Computed edits to a 74-residue minibinder against shikimate kinase

The target is shikimate kinase from Lentisphaerota, an enzyme that uses ATP to phosphorylate shikimate; the sequence shown may be one domain of it.

Target sequence: MSIQNIVLIGMPGSGKSVLGKLLSSRLGKVFVDTDALVEAAAGLSIAAIFAEHGEAEFRRLESLQVQHCSERQGLVIATGGGIVLDPGNVTLLKKHGRLYYLQRELNLLARQGRPLSCSAAALMELFERRAPLYLKAADCLVDNNADIETALQQIMDDYRENTADQWPQS

The site combines loops and helices. Pro12 and Gly13 lie in one loop, with Lys16 just beyond. A long loop from Leu106 to Ser117 supplies leucines, Arg111 and exposed backbone, and leads into a helix carrying Ser119, Leu123, Leu126 and Arg130. Another helical face offers Ile46, Ala47, Phe50 and Ala51, with Glu55 and Arg59 nearby.

The structures here, and the binding changes read from their interfaces, are all computed; none is measured.

Starting binder sequence: MKEVSDEEFAKAFDEFIKEILELMRQGKLDPDEAKERFKEFFRENYNPNAEEFPKFLLENFDEILIEFFEIFSQ

Folding the sequences together gives this model.
């Protein structure tokens, strides 16, 4: 079994945590979530960090957890949706990891071609701005618009084909 | 529970978001309390054309809340 990390990137709702837990169970790897690690280190929820200390402090803590994860192997790492905003995070995660962009259509922010509200439009625009960053960062694109088992198998197949580790011979 | 128009939903939601984020910045509302306020908002402002958005938001609440803070911190 390869010791290379599996790193999941993508928008909120793309399935990073659910798929990451399934992958870790199937491959005997340790599951970590960068958002949960930030919360543990800060002793605060991420929303509280943003509200009380601002975005810059959250991003600083996030990059610290990314650095810690990047020094390790044998992990399945679910990342926060904004991890790709800092190219340094991507560089670090690739040191011992392979990055999988979980793609899922988010048409729930629009009706008949119009956003539900200005706030929904802003969220849609944010997601659209991030898509090129995920595409640039990814080693592999994963379609998660069908059942979860299909996405799981796609990642496992790609991982086996593209890591230095060897699966046992039959 | 009163059904609201698309325009009523949009206006109410945009004002609601700004209010919730401001209360959180002031330390008057924590994330669990905020989530409960969102549930109540969607019950009081039912719009059948928006049905998937409340589901998406509530299922991914912590991540979406972070994104709203990012959007409105500028």
């Amino acid at each position: 079994m390869s010791i290379q990390n599996i790193v999941l990137i993508g928008m909120p709702g793309s399935g990073k945590s659910v798929l990451g837990k399934l992958l870790s169970s199937r491959l005997g790897k340790v599951f970590v979530d960068t958002d949960a690690l930030v919360e543990a280190a800060a002793g605060l929820s991420i929303a509280a960090i943003f509200a009380e200390h601002g975005e810059a402090e959250f991003r600083r803590l996030e990059s610290l957890q990314v650095q810690h994860c990047s020094e390790r192997q044998g992990l399945v790492i679910a990342t926060g949706g904004g991890i790709v905003l800092d190219p340094g995070n991507v560089t670090l995660l690739k040191k011992h990891g392979r990055l999988y962009y979980l793609q899922r259509e988010l048409n729930l922010l629009a009706r008949q071609g119009r956003p539900l509200s200005c706030s929904a439009a802003a969220l849609m625009e944010l997601f659209e701005r991030r898509a090129p960053l995920y595409l640039k960062a990814a080693d592999c694109l994963v379609d998660n618009n069908a059942d979860i088992e299909t996405a799981l198998q796609q990642i496992m197949d790609d991982y086996r084909e593209n890591t230095a580790d060897q699966w046992p011979q039959s | 529970m009163k059904e609201v128009s698309d325009e009523e939903f949009a206006k109410a939601f945009d004002e609601f978001i700004k209010e919730i984020l401001e209360l959180m910045r002031q330390g008057k509302l924590d994330p669990d309390e905020a989530k409960e306020r969102f549930k109540e908002f969607f019950r009081e402002n039912y719009n059948p054309n928006a049905e998937e958005f409340p589901k998406f938001l509530l299922e991914n609440f912590d991540e979406i809340l972070i994104e709203f803070f990012e959007i409105f911190s500028q």

The binder has three helices. Helix 1 and helix 3 make most of the contacts, and a loop around residues 49 to 53 meets the target's long loop.

The first mutant, M24L/E67D, is predicted to strengthen binding relative to the start and becomes the running best. On helix 1, residue 24 only skims the target, at Ala47 and Ala51 as methionine and at Ala51 as leucine. On helix 3, Asp67 gives up Glu67's contact with Pro12 but keeps Leu123, Leu126 and the salt bridge to Arg130. Binder Asn60 gains contact with Pro12. These small changes do not clearly explain the gain, and the two edits cannot be separated.

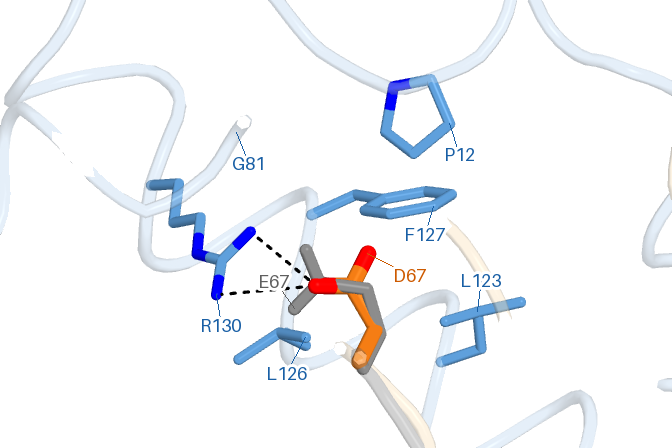
Close-up of E67D with target residues Pro12, Gly81, Leu123, Leu126, Phe127 and Arg130; the old side chain is gray, the new one orange and the target blue. In every panel, a dashed line is a polar contact in that particular model; the text follows the consensus of the predictions, so the two can differ.

With A10K, computed binding goes down, and the running best stands. Ala10, on helix 1, rests on the target's Ser117; Lys10 reaches Pro115 and Leu116 as well. More contact does not mean a better prediction here, perhaps because a long charged side chain suits this spot less than a small neutral one.

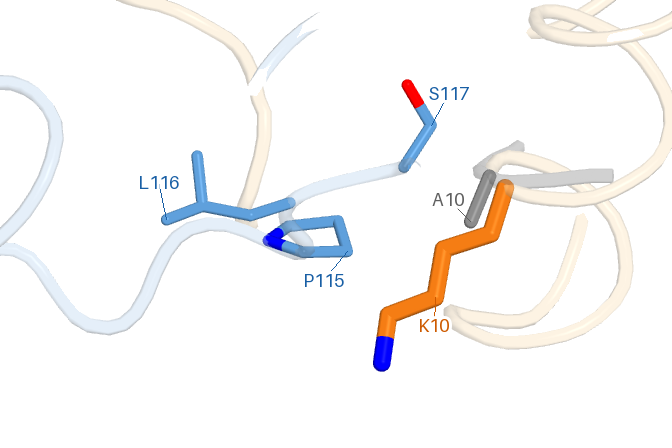
Close-up of A10K with target residues Pro115, Leu116 and Ser117.

Mutant D14N/D67R is expected to be a much weaker binder than the running best, so neither edit is kept. Asp14, on helix 1, hydrogen-bonds through its side chain to Ser117 and Ser119 and to the backbone of Cys118 and Ser119, while Asp67 pairs with Arg130. Neither replacement is placed with confidence by the model. Arginine at 67 would set positive charge against the target's Arg130, a likely part of the cost, though the edits came together.

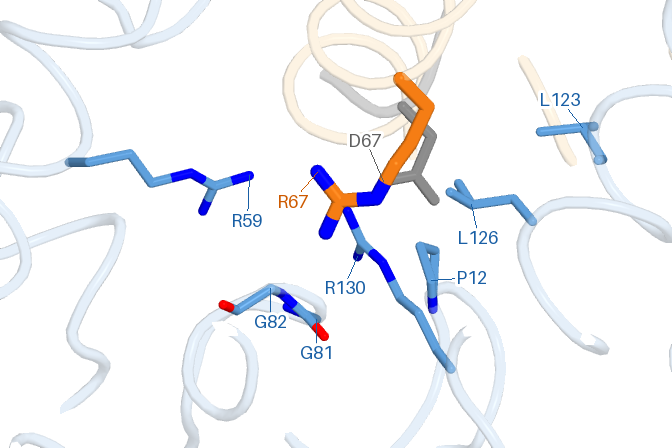
Close-up of D67R with target residues Pro12, Arg59, Gly81, Gly82, Leu123, Leu126 and Arg130.

For N49S/E52P, computed binding goes up, and both loop edits carry forward. Asn49 holds Arg111 with a backbone hydrogen bond; Ser49 touches the same arginine without that bond. Residue 52 rests on Leu108 before and after. Proline removes a negative charge beside that leucine, which may help, but the pair does not show which edit matters.

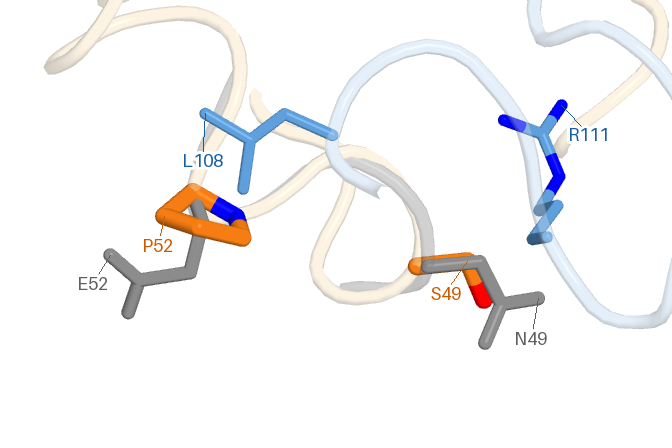
Close-up of N49S and E52P with target residues Leu108 and Arg111.

Mutant L24R/A50V is predicted to weaken binding, leaving the running best unchanged. Arg24 now lies against the target's Phe50, and Val50, in the loop, keeps Ala50's contact with Leu116. Elsewhere, binder Asp6 loses contact with Arg111 and Phe69 loses Ala47, although Ser49 gains a hydrogen bond to Arg111. A charged arginine may be a poor match for the mostly apolar surface near residue 24; the share due to A50V is unknown.

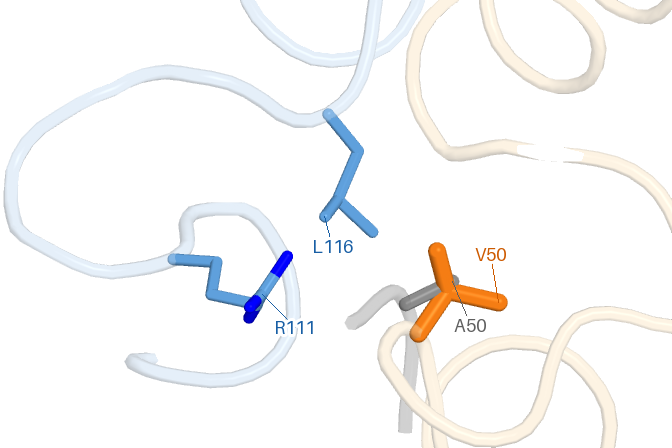
Close-up of A50V with target residues Arg111 and Leu116.

The single edit F53N is expected to give a stronger binder, and it becomes the running best. Phe53, in the loop, lies against the target's Leu109 and Leu116. Asn53 touches Leu108 instead and forms a backbone-to-backbone hydrogen bond with it. Ser49 regains a backbone hydrogen bond to Arg111, and Glu51 gains contact with Leu109. Better hydrogen bonding along the loop may outweigh the lost apolar contact, though the bond at 53 does not come from the asparagine side chain itself.

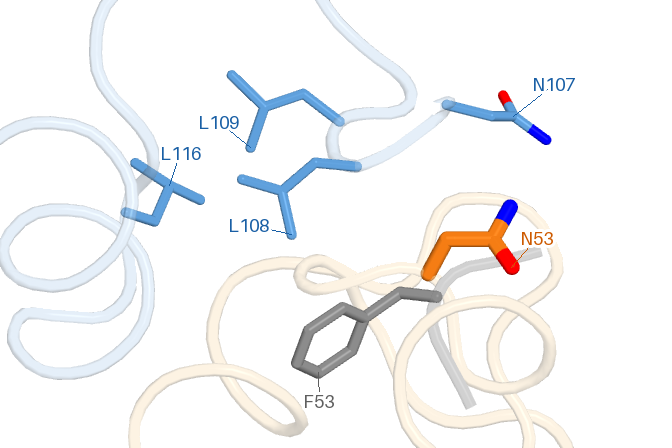
Close-up of F53N with target residues Asn107, Leu108, Leu109 and Leu116.

Against that running best, computed binding goes down for P31A/N53F, and neither edit is adopted. Ala31, on helix 2, grazes the target's Ser45 and Ala47 just as Pro31 does. Phe53 recovers Leu109 and Leu116 but gives up the backbone hydrogen bond to Leu108, while Ala10 loses Leu116 and Glu51 loses Leu109. Losing that hydrogen bond is a plausible part of the cost, with P31A's share unresolved.

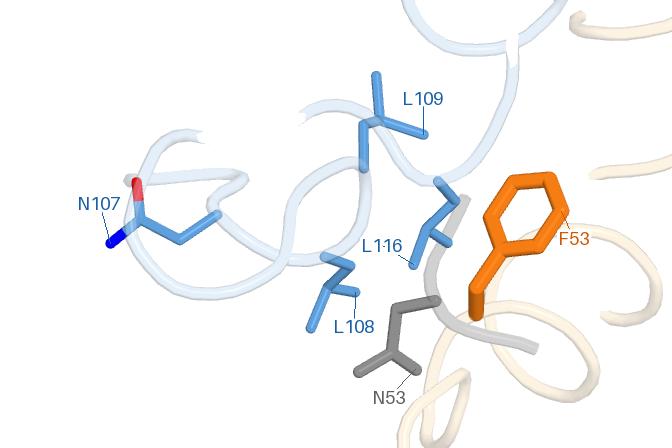
Close-up of N53F with target residues Asn107, Leu108, Leu109 and Leu116.

Mutant A10H/F68Y is predicted to weaken binding greatly, so the running best stays. His10 still meets Leu116 and Ser117, and Tyr68, on helix 3, still meets Ser119 and Leu123. The visible losses lie elsewhere: binder Asp6 drops its salt bridge with the target's Arg111, and Phe13 leaves Ser119. Losing the charge pair probably hurts, but the contacts do not say which edit causes it.

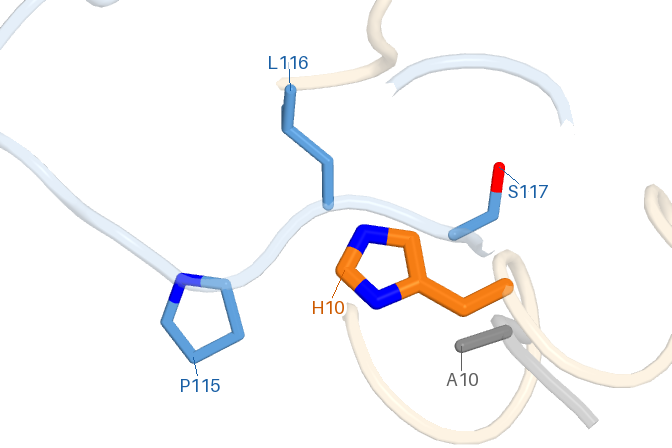
Close-up of A10H with target residues Pro115, Leu116 and Ser117.

D6T/E51D is expected to be a far weaker binder than the running best, and it is set aside. Asp6, on helix 1, and Glu51, in the loop, both form salt bridges with Arg111; Glu51's side chain also hydrogen-bonds to the backbone of Ala110 and Arg111. Neither Thr6 nor Asp51 keeps a steady contact with the target. Threonine has no charge to pair with arginine, which likely contributes, but the pair does not isolate it.

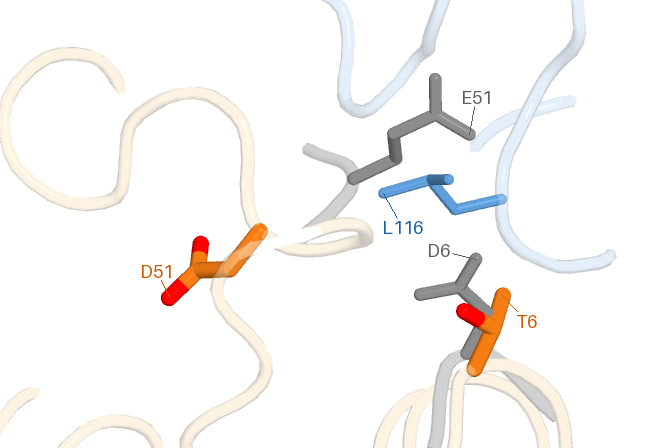
Close-up of E51D and D6T with target residue Leu116, the old binder laid onto the new pose.

A10K, tried again but now on the updated running best, makes computed binding go down sharply and is not kept. Lys10 touches the same Leu116 and Ser117 as Ala10. Around it, Glu51 loses its salt bridge with the target's Arg111 and Ser49 its backbone hydrogen bond there, while Asp6 gains a salt bridge with Arg114. The added positive charge may disturb how the binder's acids pair with these arginines.

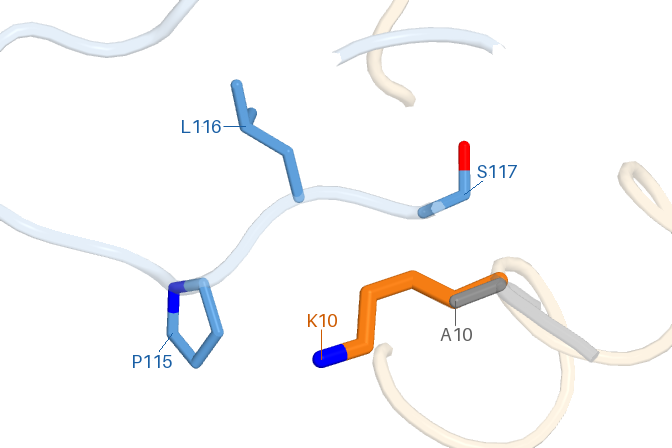
Close-up of A10K with target residues Pro115, Leu116 and Ser117.

With F13W/N60A, binding is predicted to weaken greatly, and the running best holds. Phe13, on helix 1, lies against Ser119; Asn60, on helix 3, touches Pro12 and hydrogen-bonds through its side chain to the backbone of Gly13. The model places neither new side chain confidently. Alanine cannot replace that side-chain hydrogen bond, a likely cost, though F13W may matter as much.

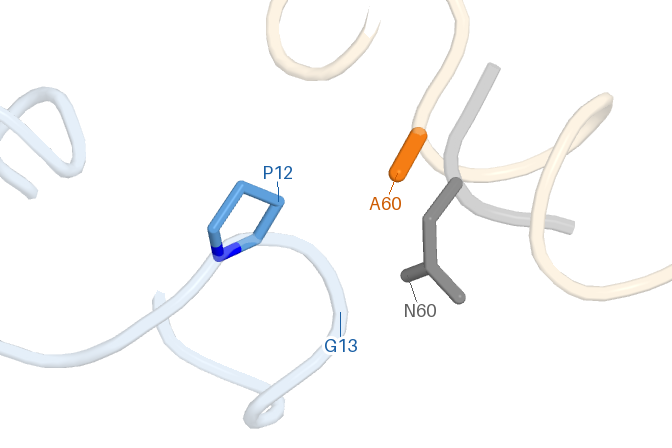
Close-up of N60A with target residues Pro12 and Gly13.

Mutant F13Q/I64W is also expected to be a much weaker binder than the running best. Gln13 only skims the target's Ser117 and Ser119. Trp64, on helix 3, keeps Ile64's contact with Pro12 and adds Leu123. Yet Asp6 loses its salt bridge with Arg111, and Ser49 its backbone hydrogen bond there. The lost charge pair plausibly outweighs the added tryptophan contact; neither edit can be blamed alone.

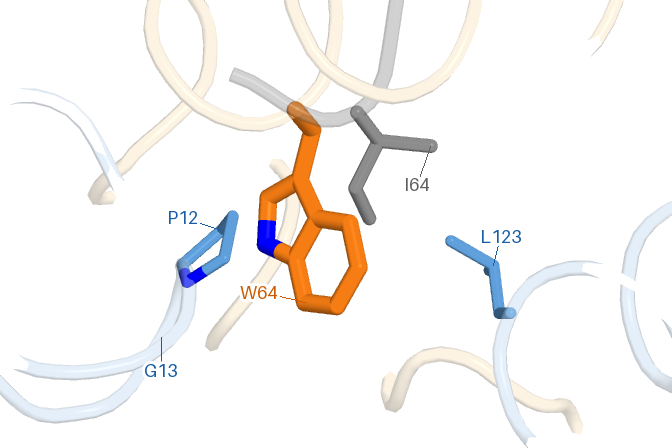
Close-up of I64W with target residues Pro12, Gly13 and Leu123.

For F68V/I71L, both on helix 3, computed binding goes down by a large margin, and the running best is unchanged. Phe68 lies against Ser119 and Leu123, but Val68 holds neither steadily. Leu71 keeps all of Ile71's contacts, with Ala122, Leu123 and Leu126. Valine is smaller and lacks the aromatic ring, so it may fill this surface poorly, though the edits were not tested apart.

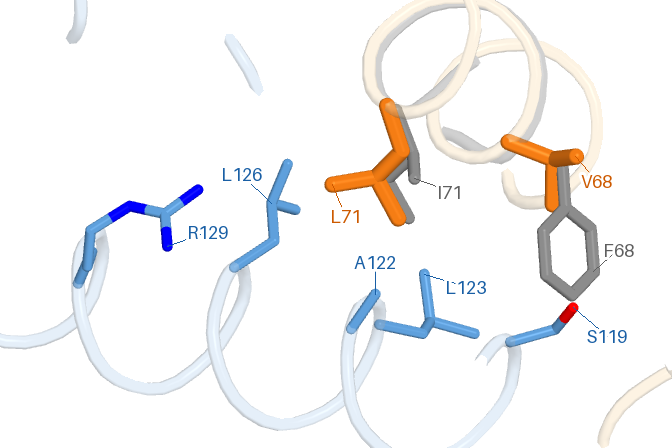
Close-up of I71L and F68V with target residues Ser119, Ala122, Leu123, Leu126 and Arg129.

L24I/E63L is predicted to weaken binding greatly and does not displace the running best. Leu24 makes only slight contact with Ala47 and Ala51. Glu63, on helix 3, touches Pro12 and forms a salt bridge with Lys16, despite having the target's Asp35 close by. The model is unsure where either replacement sits. Leucine cannot pair with the lysine's charge, a probable cost that L24I may share.

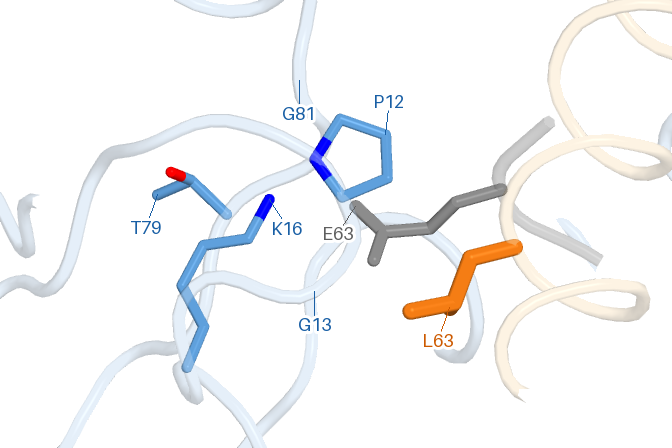
Close-up of E63L with target residues Pro12, Gly13, Lys16, Thr79 and Gly81, the variant laid onto the earlier design's pose.

Mutant S49N/N53F is expected to be a weaker binder than the running best, so Ser49 and Asn53 remain. Asn49 loses the backbone hydrogen bond to Arg111 and any steady contact. Phe53 turns up against the target's Ala120 and Leu123, without the backbone hydrogen bond to Leu108. Glu51 also loses its hydrogen bond to the backbone of Ala110. Fewer hydrogen bonds to the target's loop may explain the drop, with the two edits' shares unknown.

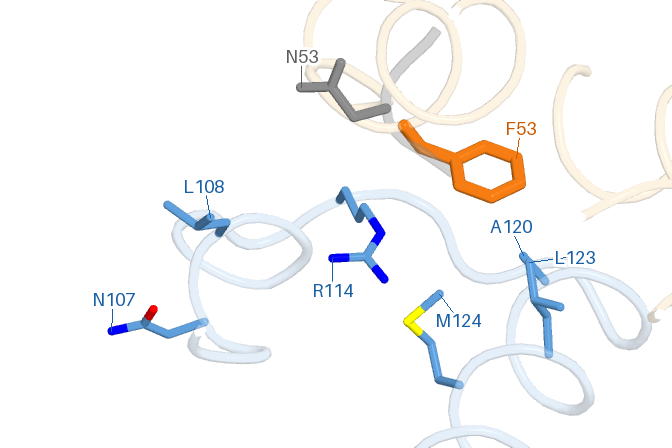
Close-up of N53F with target residues Asn107, Leu108, Arg114, Ala120, Leu123 and Met124.

With E51D/F56Y, computed binding goes down sharply, and neither edit is carried forward. Asp51 moves to Pro115, Leu116 and Ala120 and hydrogen-bonds to Ser117 and to the backbone of Leu116 and Ser117, but its salt bridge with Arg111 is gone. Tyr56, on helix 3, gains a hydrogen bond to the backbone of Pro12 and loses contact with Phe127. The new hydrogen bonds apparently do not make up for the lost charge pair, though F56Y may add to the cost.

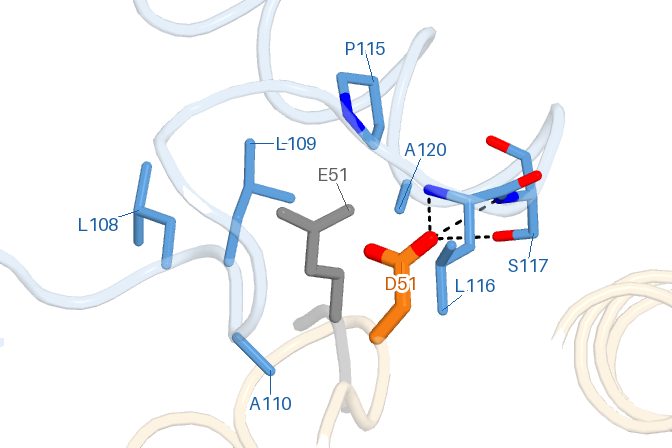
Close-up of E51D with target residues Leu108, Leu109, Ala110, Pro115, Leu116, Ser117 and Ala120.

E51D alone is predicted to weaken binding, and the running best stays as it was. Asp51 still touches the target's Leu109 and Arg111 and hydrogen-bonds to the backbone of Ala110, but it loses the salt bridge with Arg111 and the hydrogen bond to that residue's backbone. Here the edit is isolated: aspartate has the same charge as glutamate but a shorter side chain, which probably makes this arginine harder to hold.

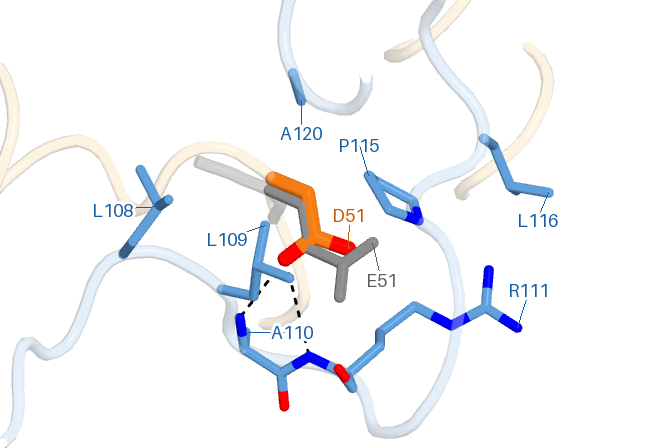
Close-up of E51D with target residues Leu108, Leu109, Ala110, Arg111, Pro115, Leu116 and Ala120.

The overall best design therefore carries M24L, E67D, N49S, E52P and F53N, and it is expected to be a far stronger binder than the start.

Best binder sequence: MKEVSDEEFAKAFDEFIKEILELLRQGKLDPDEAKERFKEFFRENYNPSAEPNPKFLLENFDEILIDFFEIFSQ

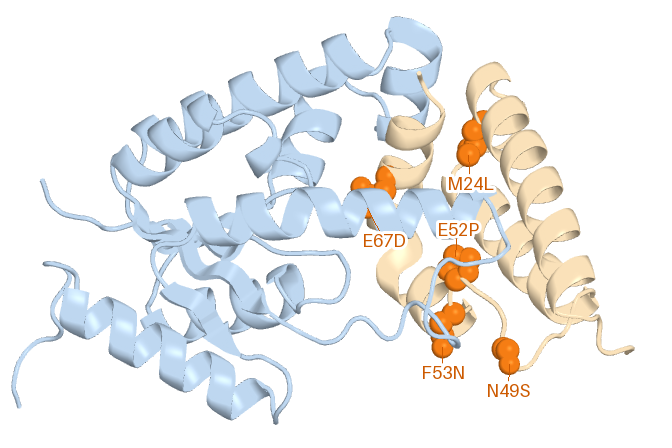
The whole final complex, target pale blue and binder pale orange, with the side chains that differ from the start as orange spheres.

For this target, the predictions favor acids facing its basic residues. Glu51 and Asp6 pair with Arg111, Glu63 with Lys16, and Asp67 with Arg130. Shortening Glu51 to aspartate is unfavorable even alone; the evidence at 6, 63 and 67 comes from paired edits. Glu70, which was never varied, also bridges Arg59 and Arg130.

In the loop, the predictions favor asparagine over phenylalanine at 53, along with backbone hydrogen bonds to Leu108 and Arg111. Serine at 49 and proline at 52 are favored as a pair. On helix 1, a small neutral residue suits position 10, where lysine fares worse both times and histidine does so alongside another edit. Asp14 and Asn60 supply side-chain hydrogen bonds to the target's backbone and look worth keeping, though their replacements were tested only in pairs.

Apolar side chains suit the helical surfaces: Phe68 and Ile71 around Leu123, and the untested Ile66 and Phe69 around Ala47 and Phe50. Phe13 also seems best kept, with the same doubt about paired edits. What the predictions advise against is lysine at 10, a shortened acid at 51 and, more tentatively, positive charge near Arg130 or lost charge near Lys16. Extra contact alone is a poor guide, since several mutants gain it and still fare worse.